Interviewer: The target is flagellar assembly factor FliW 1 from Helicobacter pylori: MNYFLKAPILGFEHINEVRLEKIDSLFSRLMGQTNSPMALDMVLVNPYCLREYSFVIPKYIELLLELDSHSKVEVYCVVVLQKNLEDSMVNFLAPLVFNSKNGFGAQVALSMMDYPDFGFRDPLKSFVVKERERA

The starting binder is a nanobody: QVQLQESGGGLVQAGGSLRLSCAASGTNFEDRFFGWYRQAPGKEREFVATIYPGGLIVYADSVKGRFTISRDNAKNTVYLQMNSLKPEDTAVYYCAVGDTPNLTPSYWGQGTQVTVSS

The two are predicted to dock like this:
Amino acid sequence: MNYFLKAPILGFEHINEVRLEKIDSLFSRLMGQTNSPMALDMVLVNPYCLREYSFVIPKYIELLLELDSHSKVEVYCVVVLQKNLEDSMVNFLAPLVFNSKNGFGAQVALSMMDYPDFGFRDPLKSFVVKERERA
Amino acid sequence: QVQLQESGGGLVQAGGSLRLSCAASGTNFEDRFFGWYRQAPGKEREFVATIYPGGLIVYADSVKGRFTISRDNAKNTVYLQMNSLKPEDTAVYYCAVGDTPNLTPSYWGQGTQVTVSS
């Protein structure tokens, strides 16, 4: 689904439009809508599959995204992939929030002082219980 | 050129089992992730299961506990063991493969039909 960013993604302030595509129940892909070779292309993770996760959406973000009682809100966290996927690093302090009814999105910056159990580089393996592949 | 060949589909009664196979060629099998997706008539394709390099496995909630994905690196083959089949599992099942950097499947098989009768 395509989204218009009402507040920018850190490091990608020139990207106003993105496409979000679900890969599976855990991962999604986020792509900037540009022809630039420095275009945004990142992997997102569903934080609710990983841990107890909640935060207060700031009022200005509620207004920018036009959130109301009928809005469908989707939340993702950026993951920096490693060759061993379990070693990938999740940023729980900078969630992406999308209003899927109107196509607006924003990145929200959370303070570690308000959320001391969230890290900006938390290893994926700390939160995933997996079944071992058998030979 | 990557090629994926699915097999093992068919007609089965509810409560029955099937094992799907996906033979892969033309790729470095061990460094790739493999997934199963399905599409019922008139519906969008949906995720079923993925096996990532290093052994991480993810399932759709609707199949968790009933389906098992596995792979055999010696045979370059991915399997989907489907147990306790329901009529809602009726679909064309697709094998897909991709690499780790963006986790997007790059190649798809032609699909194998699974039909579950009541």
């Amino acid at each position: 689904m395509n989204y218009f960013l009402k507040a920018p993604i850190l490091g990608f302030e020139h990207i106003n439009e993105v496409r979000l595509e679900k890969i599976d129940s855990l991962f999604s892909r986020l792509m900037g809508q540009t022809n630039s070779p420095m275009a945004l292309d990142m992997v997102l993770v569903n934080p609710y599959c990983l841990r107890e996760y909640s935060f207060v959406i700031p009022k200005y973000i509620e207004l920018l995204l036009e959130l109301d009682s009928h809005s469908k809100v989707e939340v993702y966290c950026v993951v920096v992939l490693q060759k061993n996927l379990e070693d990938s690093m999740v940023n729980f302090l900078a969630p992406l929030v999308f209003n899927s009814k109107n196509g607006f999105g924003a990145q929200v910056a959370l303070s570690m002082m308000d959320y001391p159990d969230f890290g900006f580089r938390d290893p994926l393996k700390s939160f995933v219980v997996k079944e071992r592949e058998r030979a | 050129q990557v090629q994926l060949q699915e097999s093992g589909g068919g007609l089965v009664q509810a409560g029955g089992s099937l094992r799907l196979s996906c033979a892969a060629s033309g790729t470095n099998f061990e460094d790739r992730f493999f997934g199963w997706y399905r599409q019922a008539p008139g519906k969008e394709r949906e995720f079923v299961a993925t096996i990532y390099p290093g052994g991480l496995i993810v399932y759709a909630d609707s199949v968790k506990g009933r389906f098992t994905i596995s792979r055999d690196n010696a045979k370059n083959t991915v399997y989907l063991q489907m147990n306790s089949l329901k009529p809602e599992d009726t679909a064309v099942y697709y094998c897909a493969v991709g690499d780790t950097p963006n986790l997007t499947p790059s190649y798809w098989g032609q699909g194998t039909q699974v039909t579950v009768s009541s």

Where is the site?

Designer: It spans the target's Ile23 to Arg29, Asp41 and Val43, Leu81 to Leu85, and Val128 to Arg132, mostly loop and strand. Numbering runs sequentially along each chain, without an antibody scheme. All structures and outcomes here are computed predictions, not laboratory measurements. Each trial alters the best binder so far, called the reference.

Interviewer: The opening swap is threonine 104 to arginine in CDR3. The starting design has no reliable pose, so the threonine has no assignable contacts. Is predicted binding better or worse?

Designer: Far better, and this becomes the reference. Arg104 lies against the target's Arg29. Two nearby positive charges would normally repel, so this contact does little to explain the gain.

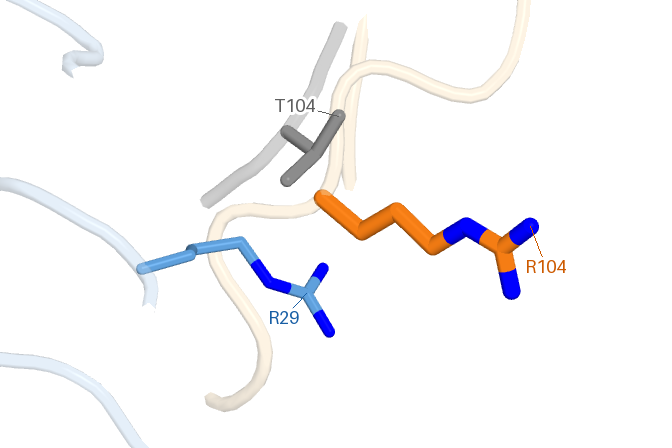
Threonine 104 to arginine beside target Arg29, with the old side chain gray, the new one orange and target residues blue. Each close-up shows one of several predicted models, with close polar atoms joined by dashes; the text goes by what most predictions agree on, which may be fewer bonds.

Interviewer: Asparagine 102 to aspartate, also in CDR3. The asparagine makes a backbone hydrogen bond to target Arg29. Does expected affinity go up or down?

Designer: Far down, so Asn102 stays. No dependable pose emerges. An acid near an arginine looks attractive, but the target's Asp41 is also in the area and might repel it.

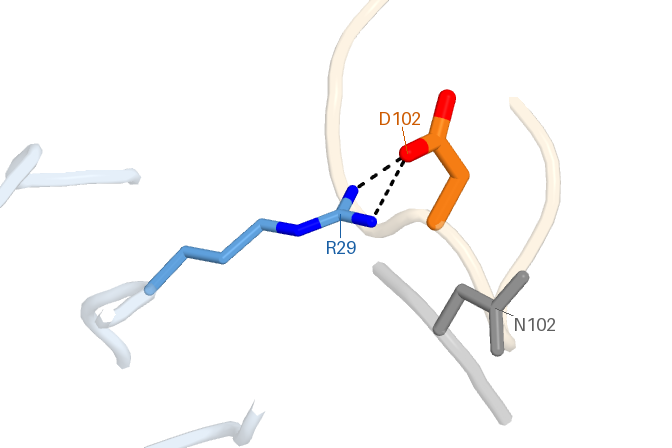
Asparagine 102 to aspartate, with target Arg29.

Interviewer: Leucine 103 to asparagine. This CDR3 leucine rests on the target's hydrophobic Ile23, Phe27, Val43 and Leu81. Would that help or hurt the modelled interaction?

Designer: Neither, really, and the leucine remains. The pose shifts, and Asn103 only grazes Ile23 and Val43. The contacts don't explain why losing that packing costs so little.

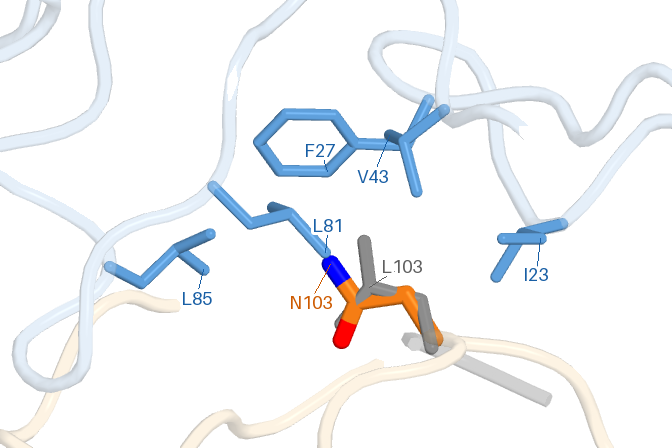
Leucine 103 to asparagine, with target Ile23, Phe27, Val43, Leu81 and Leu85.

Interviewer: Rate threonine 50 to lysine with leucine 103 to glutamate for predicted affinity. Thr50, in CDR2, touches and hydrogen-bonds to target Asp24, while Leu103 covers that hydrophobic patch.

Designer: Strongly negative, most likely, and neither is kept. The binder has no settled pose. Burying glutamate may be costly, and lysine may be too long for the threonine's place, but their effects can't be separated.

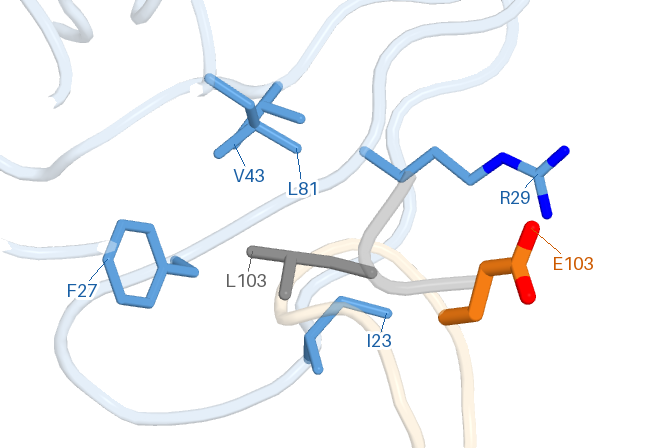
Leucine 103 to glutamate, with target Ile23, Phe27, Arg29, Val43 and Leu81.

Interviewer: Take asparagine 102 to tyrosine, at the position with the backbone bond to target Arg29. Better or worse in the prediction?

Designer: Binding looks about equal, so the reference stands. Tyr102 leans on Arg29 instead of hydrogen-bonding to it. Aromatic rings pair well with arginine, so one interaction may compensate for the other.

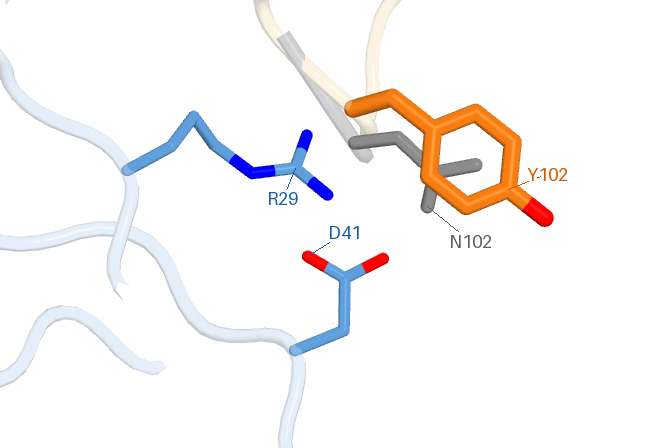
Asparagine 102 to tyrosine, with target Arg29 and Asp41.

Interviewer: What about proline 101 to serine with asparagine 102 to threonine? Pro101 brushes target Val43 and Leu81, and Asn102 has its bond to Arg29. Up or down for computed affinity?

Designer: Up by a lot, and both enter the reference. Ser101 just reaches Leu81, and Thr102 keeps the backbone bond. With contacts so similar, the pair may let CDR3 settle more comfortably, though neither swap can take the credit alone.

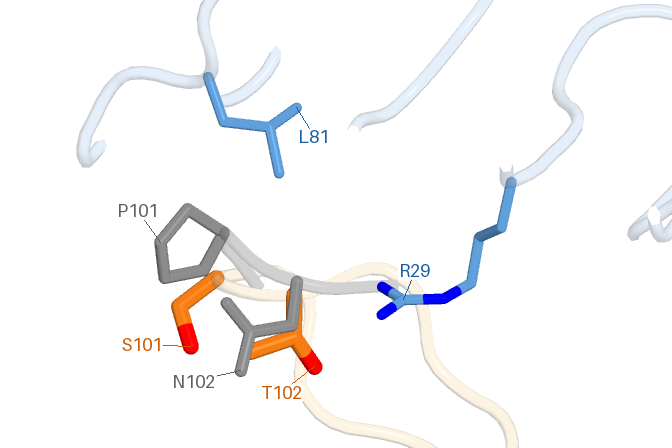
Asparagine 102 to threonine and proline 101 to serine, with target Arg29 and Leu81.

Interviewer: Now threonine 102 to tyrosine, leucine 103 to tyrosine and arginine 104 to alanine. Thr102 bonds to target Arg29, and Leu103 sits on Phe27, Val43 and Leu81. Arg104, still against Arg29, has a salt bridge to target Asp41 in this reference. Help or hurt?

Designer: They are predicted to hurt, so all are dropped. In a shifted pose, Tyr102 meets Asp41 and Ala104 meets Ile23. Tyr103 touches Leu81 and hydrogen-bonds to the target backbone at Gln82 and Lys83. Those additions apparently can't replace the salt bridge, the Arg29 bond and the hydrophobic fit.

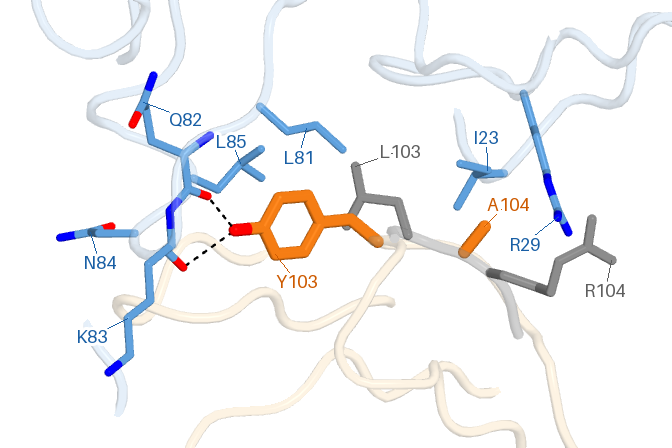
Leucine 103 to tyrosine and arginine 104 to alanine, with target Ile23, Arg29 and Leu81 to Leu85.

Interviewer: How would you rate leucine 103 to valine alone, where the leucine contacts target Phe27, Val43 and Leu81?

Designer: Very negative for predicted affinity, so leucine stays. Val103 touches the same residues, but CDR2 loosens: Thr50 and Val58 stop packing against target Asp24, and Leu56 leaves Phe27. The binder's Tyr59 does gain a backbone bond to target Ser25. Perhaps valine reaches the patch only by reseating the binder at CDR2's expense.

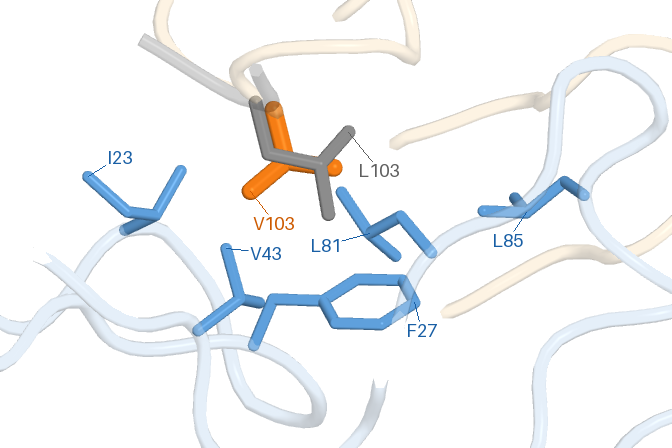
Leucine 103 to valine, with target Ile23, Phe27, Val43, Leu81 and Leu85.

Interviewer: Consider leucine 56 to methionine with threonine 102 to tryptophan. Leu56, in CDR2, nestles against target Leu26, Phe27 and Val128, and Thr102 bonds to Arg29. Better or worse?

Designer: Worse, by the prediction, and neither carries forward. Met56 keeps Phe27 and Val128 but trades Leu26 for Leu85, which the binder's Leu103 now also touches. Trp102 retains the backbone bond. Methionine's flexibility or tryptophan's bulk could be responsible, but the contacts don't settle it.

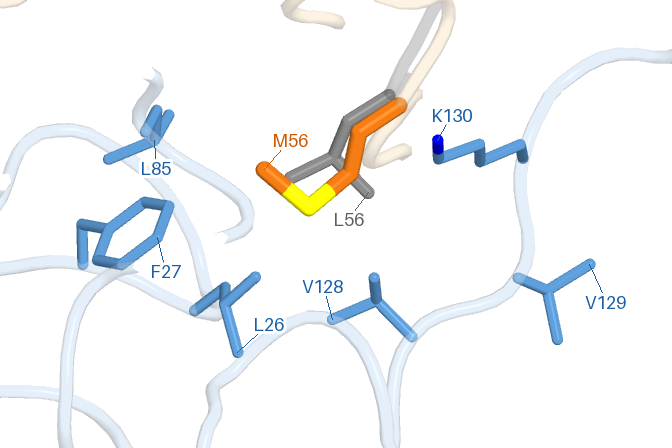
Leucine 56 to methionine, with target Leu26, Phe27, Leu85 and Val128 to Lys130.

Interviewer: Next come threonine 50 to serine, leucine 56 to glycine and arginine 104 to isoleucine. The old residues engage, respectively, the target's Asp24, its Leu26, Phe27 and Val128, and its Arg29 and Asp41. Which way does expected affinity move?

Designer: Steeply down, leaving the reference unchanged. The binder can't be placed reliably. Trimming Thr50, removing a hydrophobic side chain and giving up a salt bridge probably weaken several anchors at once.

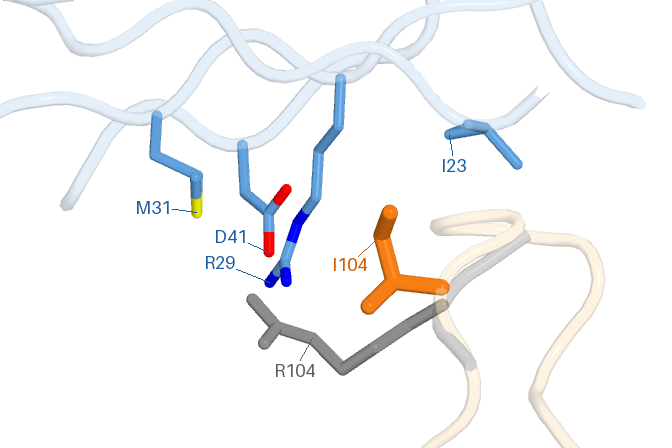
Arginine 104 to isoleucine, with target Ile23, Arg29, Met31 and Asp41.

Interviewer: Valine 58 to serine, in CDR2. The valine lies against target Asp24 and Leu26. Would it help or hurt?

Designer: It hurts modelled binding badly, so valine remains. Ser58 still touches Asp24 and adds a hydrogen bond to target Ser25, but loses Leu26. An exposed hydrogen bond competes with water, and probably repays little of the lost nonpolar contact.

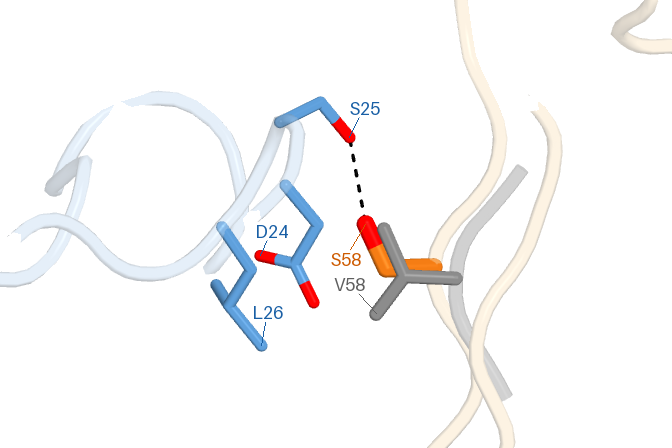
Valine 58 to serine, with target Asp24, Ser25 and Leu26.

Interviewer: Rate serine 101 to glutamate. The serine only skims target Leu81.

Designer: Null for predicted affinity, most likely, and serine stays. Glu101 skims Leu81 too. The position seems peripheral enough to leave a charge in water.

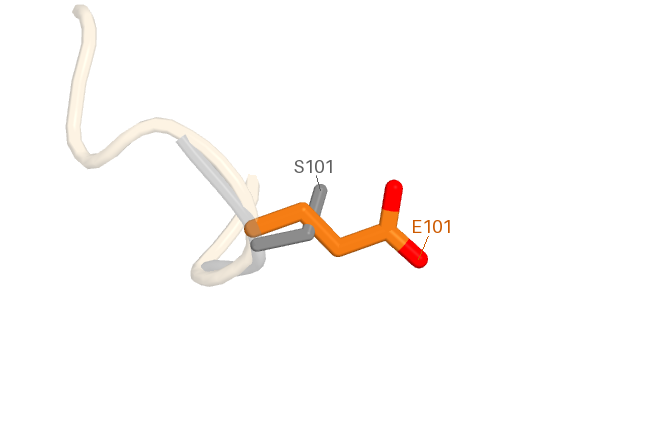
Serine 101 to glutamate, with no target residue near enough to be drawn.

Interviewer: Does leucine 56 to lysine, at the contact with target Leu26, Phe27 and Val128, leave binding better or worse?

Designer: Predicted binding is worse, so Leu56 is retained. Lys56 keeps Val128 and hydrogen-bonds to the backbone of target Val129, but loses Leu26 and Phe27. Leucine's branched, nonpolar end probably covers that surface better.

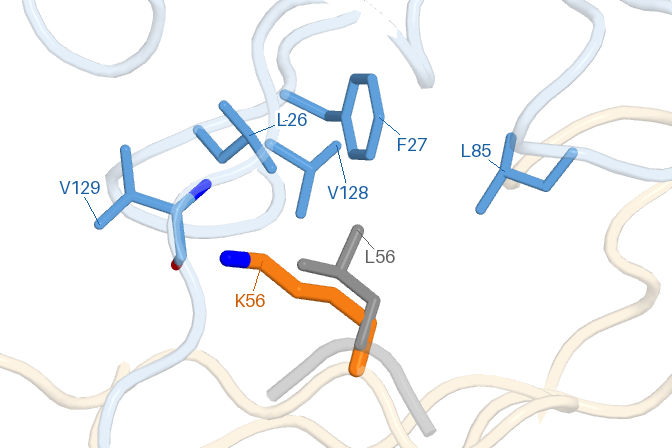
Leucine 56 to lysine, with target Leu26, Phe27, Leu85, Val128 and Val129.

Interviewer: Take aspartate 31 to arginine in CDR1, with threonine 100 to glutamate and proline 105 to leucine in CDR3. Thr100 touches target Leu85, and the others have no lasting contact. Up or down?

Designer: Computed affinity goes up, and all three join the reference. Glu100 lies against target Asn84 and Leu85 and hydrogen-bonds to Leu85's backbone. Arg31 grazes Lys83 and Asn84, while Leu105 makes no steady contact. The binder's Gly54 also gains a backbone bond to target Arg132, and Leu103 reaches Leu85. A firmer hold around Leu85 is a plausible reason, but no swap is isolated.

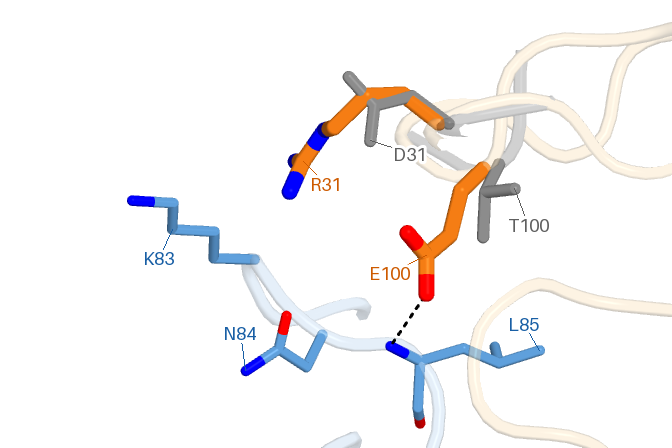
Threonine 100 to glutamate and aspartate 31 to arginine, with target Lys83, Asn84 and Leu85.

Interviewer: Glycine 54 to leucine with isoleucine 57 to alanine, both in CDR2. Gly54 has that bond to target Arg132, and Ile57 lightly touches Glu131. Help or hurt?

Designer: They hurt the predicted interaction and are left out. Leu54 meets target Glu86 and loses the Arg132 bond, while Ala57 has no stable contact. The binder's Ser101 picks up target Lys83, but Leu56 slips off Phe27. Glycine may permit a loop shape that leucine disturbs, though the alanine could contribute.

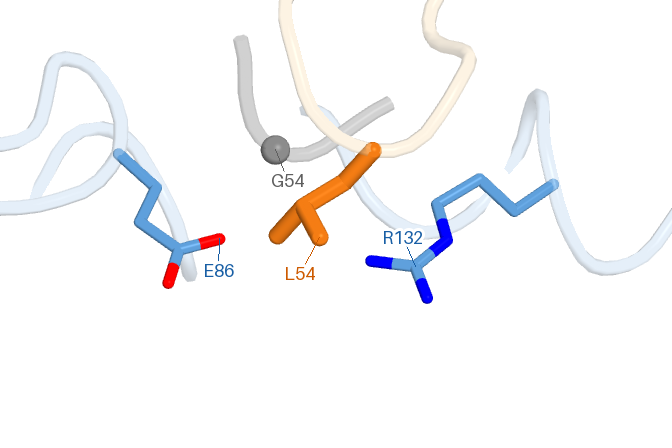
Glycine 54 to leucine, with target Glu86 and Arg132.

Interviewer: Rate tyrosine 52 to asparagine with serine 101 to leucine. Tyr52, in CDR2, hydrogen-bonds to target Asp24 and rests on Phe27 and Leu85. Ser101 is at the fringe of Leu81.

Designer: Heavily negative in the prediction, with no trustworthy pose, so both are discarded. Asparagine probably can't span the tyrosine's polar and hydrophobic partners. Position 101 tolerated glutamate, which points toward the tyrosine loss without clearing the leucine.

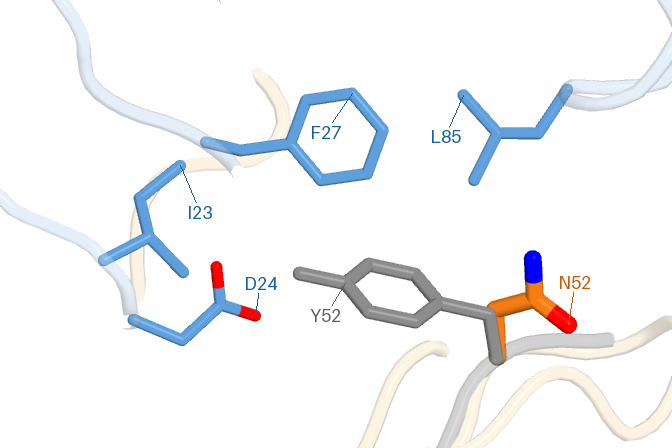
Tyrosine 52 to asparagine, with the variant laid onto the earlier design's pose near target Ile23, Asp24, Phe27 and Leu85.

Interviewer: Leucine 56 to glycine with leucine 103 to phenylalanine. Leu56 now contacts target Phe27 and Val128, and Leu103 contacts Ile23, Phe27, Val43, Leu81 and Leu85. Better or worse?

Designer: Modelled binding is far worse, and both leucines stay. The binder adopts a different pose, with Gly56 making no steady contact and Phe103 against target Val78 and Val80. Changing both leucines around Phe27 probably undoes the original fit.

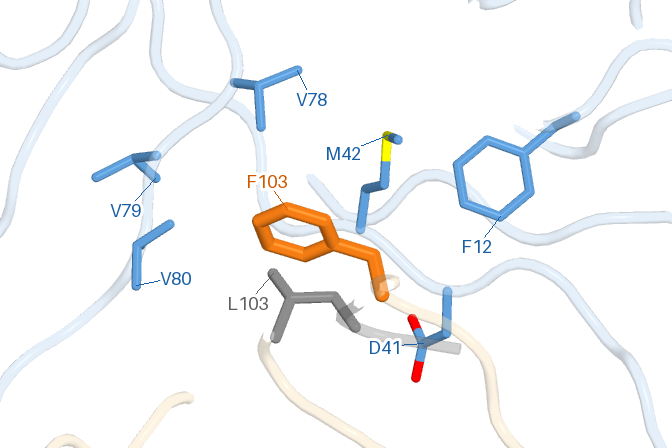
Leucine 103 to phenylalanine, with the old binder laid onto the new pose near target Phe12, Asp41, Met42 and Val78 to Val80.

Interviewer: Which design comes out best overall?

Designer: The one carrying Arg31, Glu100, Ser101, Thr102, Arg104 and Leu105. It has a confident modelled interface and is predicted to bind far better than the start: QVQLQESGGGLVQAGGSLRLSCAASGTNFERRFFGWYRQAPGKEREFVATIYPGGLIVYADSVKGRFTISRDNAKNTVYLQMNSLKPEDTAVYYCAVGDESTLRLSYWGQGTQVTVSS

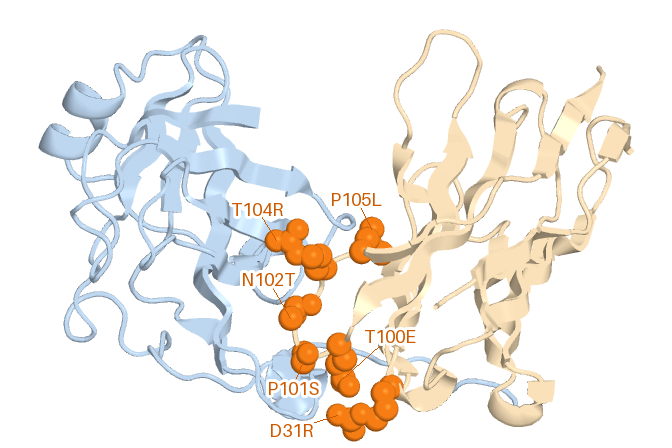
The whole final complex, with the target pale blue, the binder pale orange and side chains that differ from the start as orange spheres.

Interviewer: So what does this target want from a binder?

Designer: The predictions favor nonpolar cover around the target's Phe27, supplied by the binder's Leu56, Leu103 and Tyr52, with Val58 against target Leu26. Target Asp24 takes hydrogen bonds from the hydroxyls of Thr50 and Tyr52. The binder's Phe33 and framework Tyr37 engage target Ile23, and its Phe47 flanks Asp24, though those three go untested.

Around that core, they favor Arg104 paired with target Asp41, Thr102 at Arg29, Glu100 at the Leu85 backbone and Gly54 at Arg132. Several of these preferences rest on combined swaps. Position 101 accepts serine or glutamate.

They argue against aspartate at 102, and against trading nonpolar contact at 56 or 58 for a hydrogen bond. At 103, asparagine is tolerated in an early reference, but nothing tried beats leucine, and even the similar valine sharply lowers predicted affinity.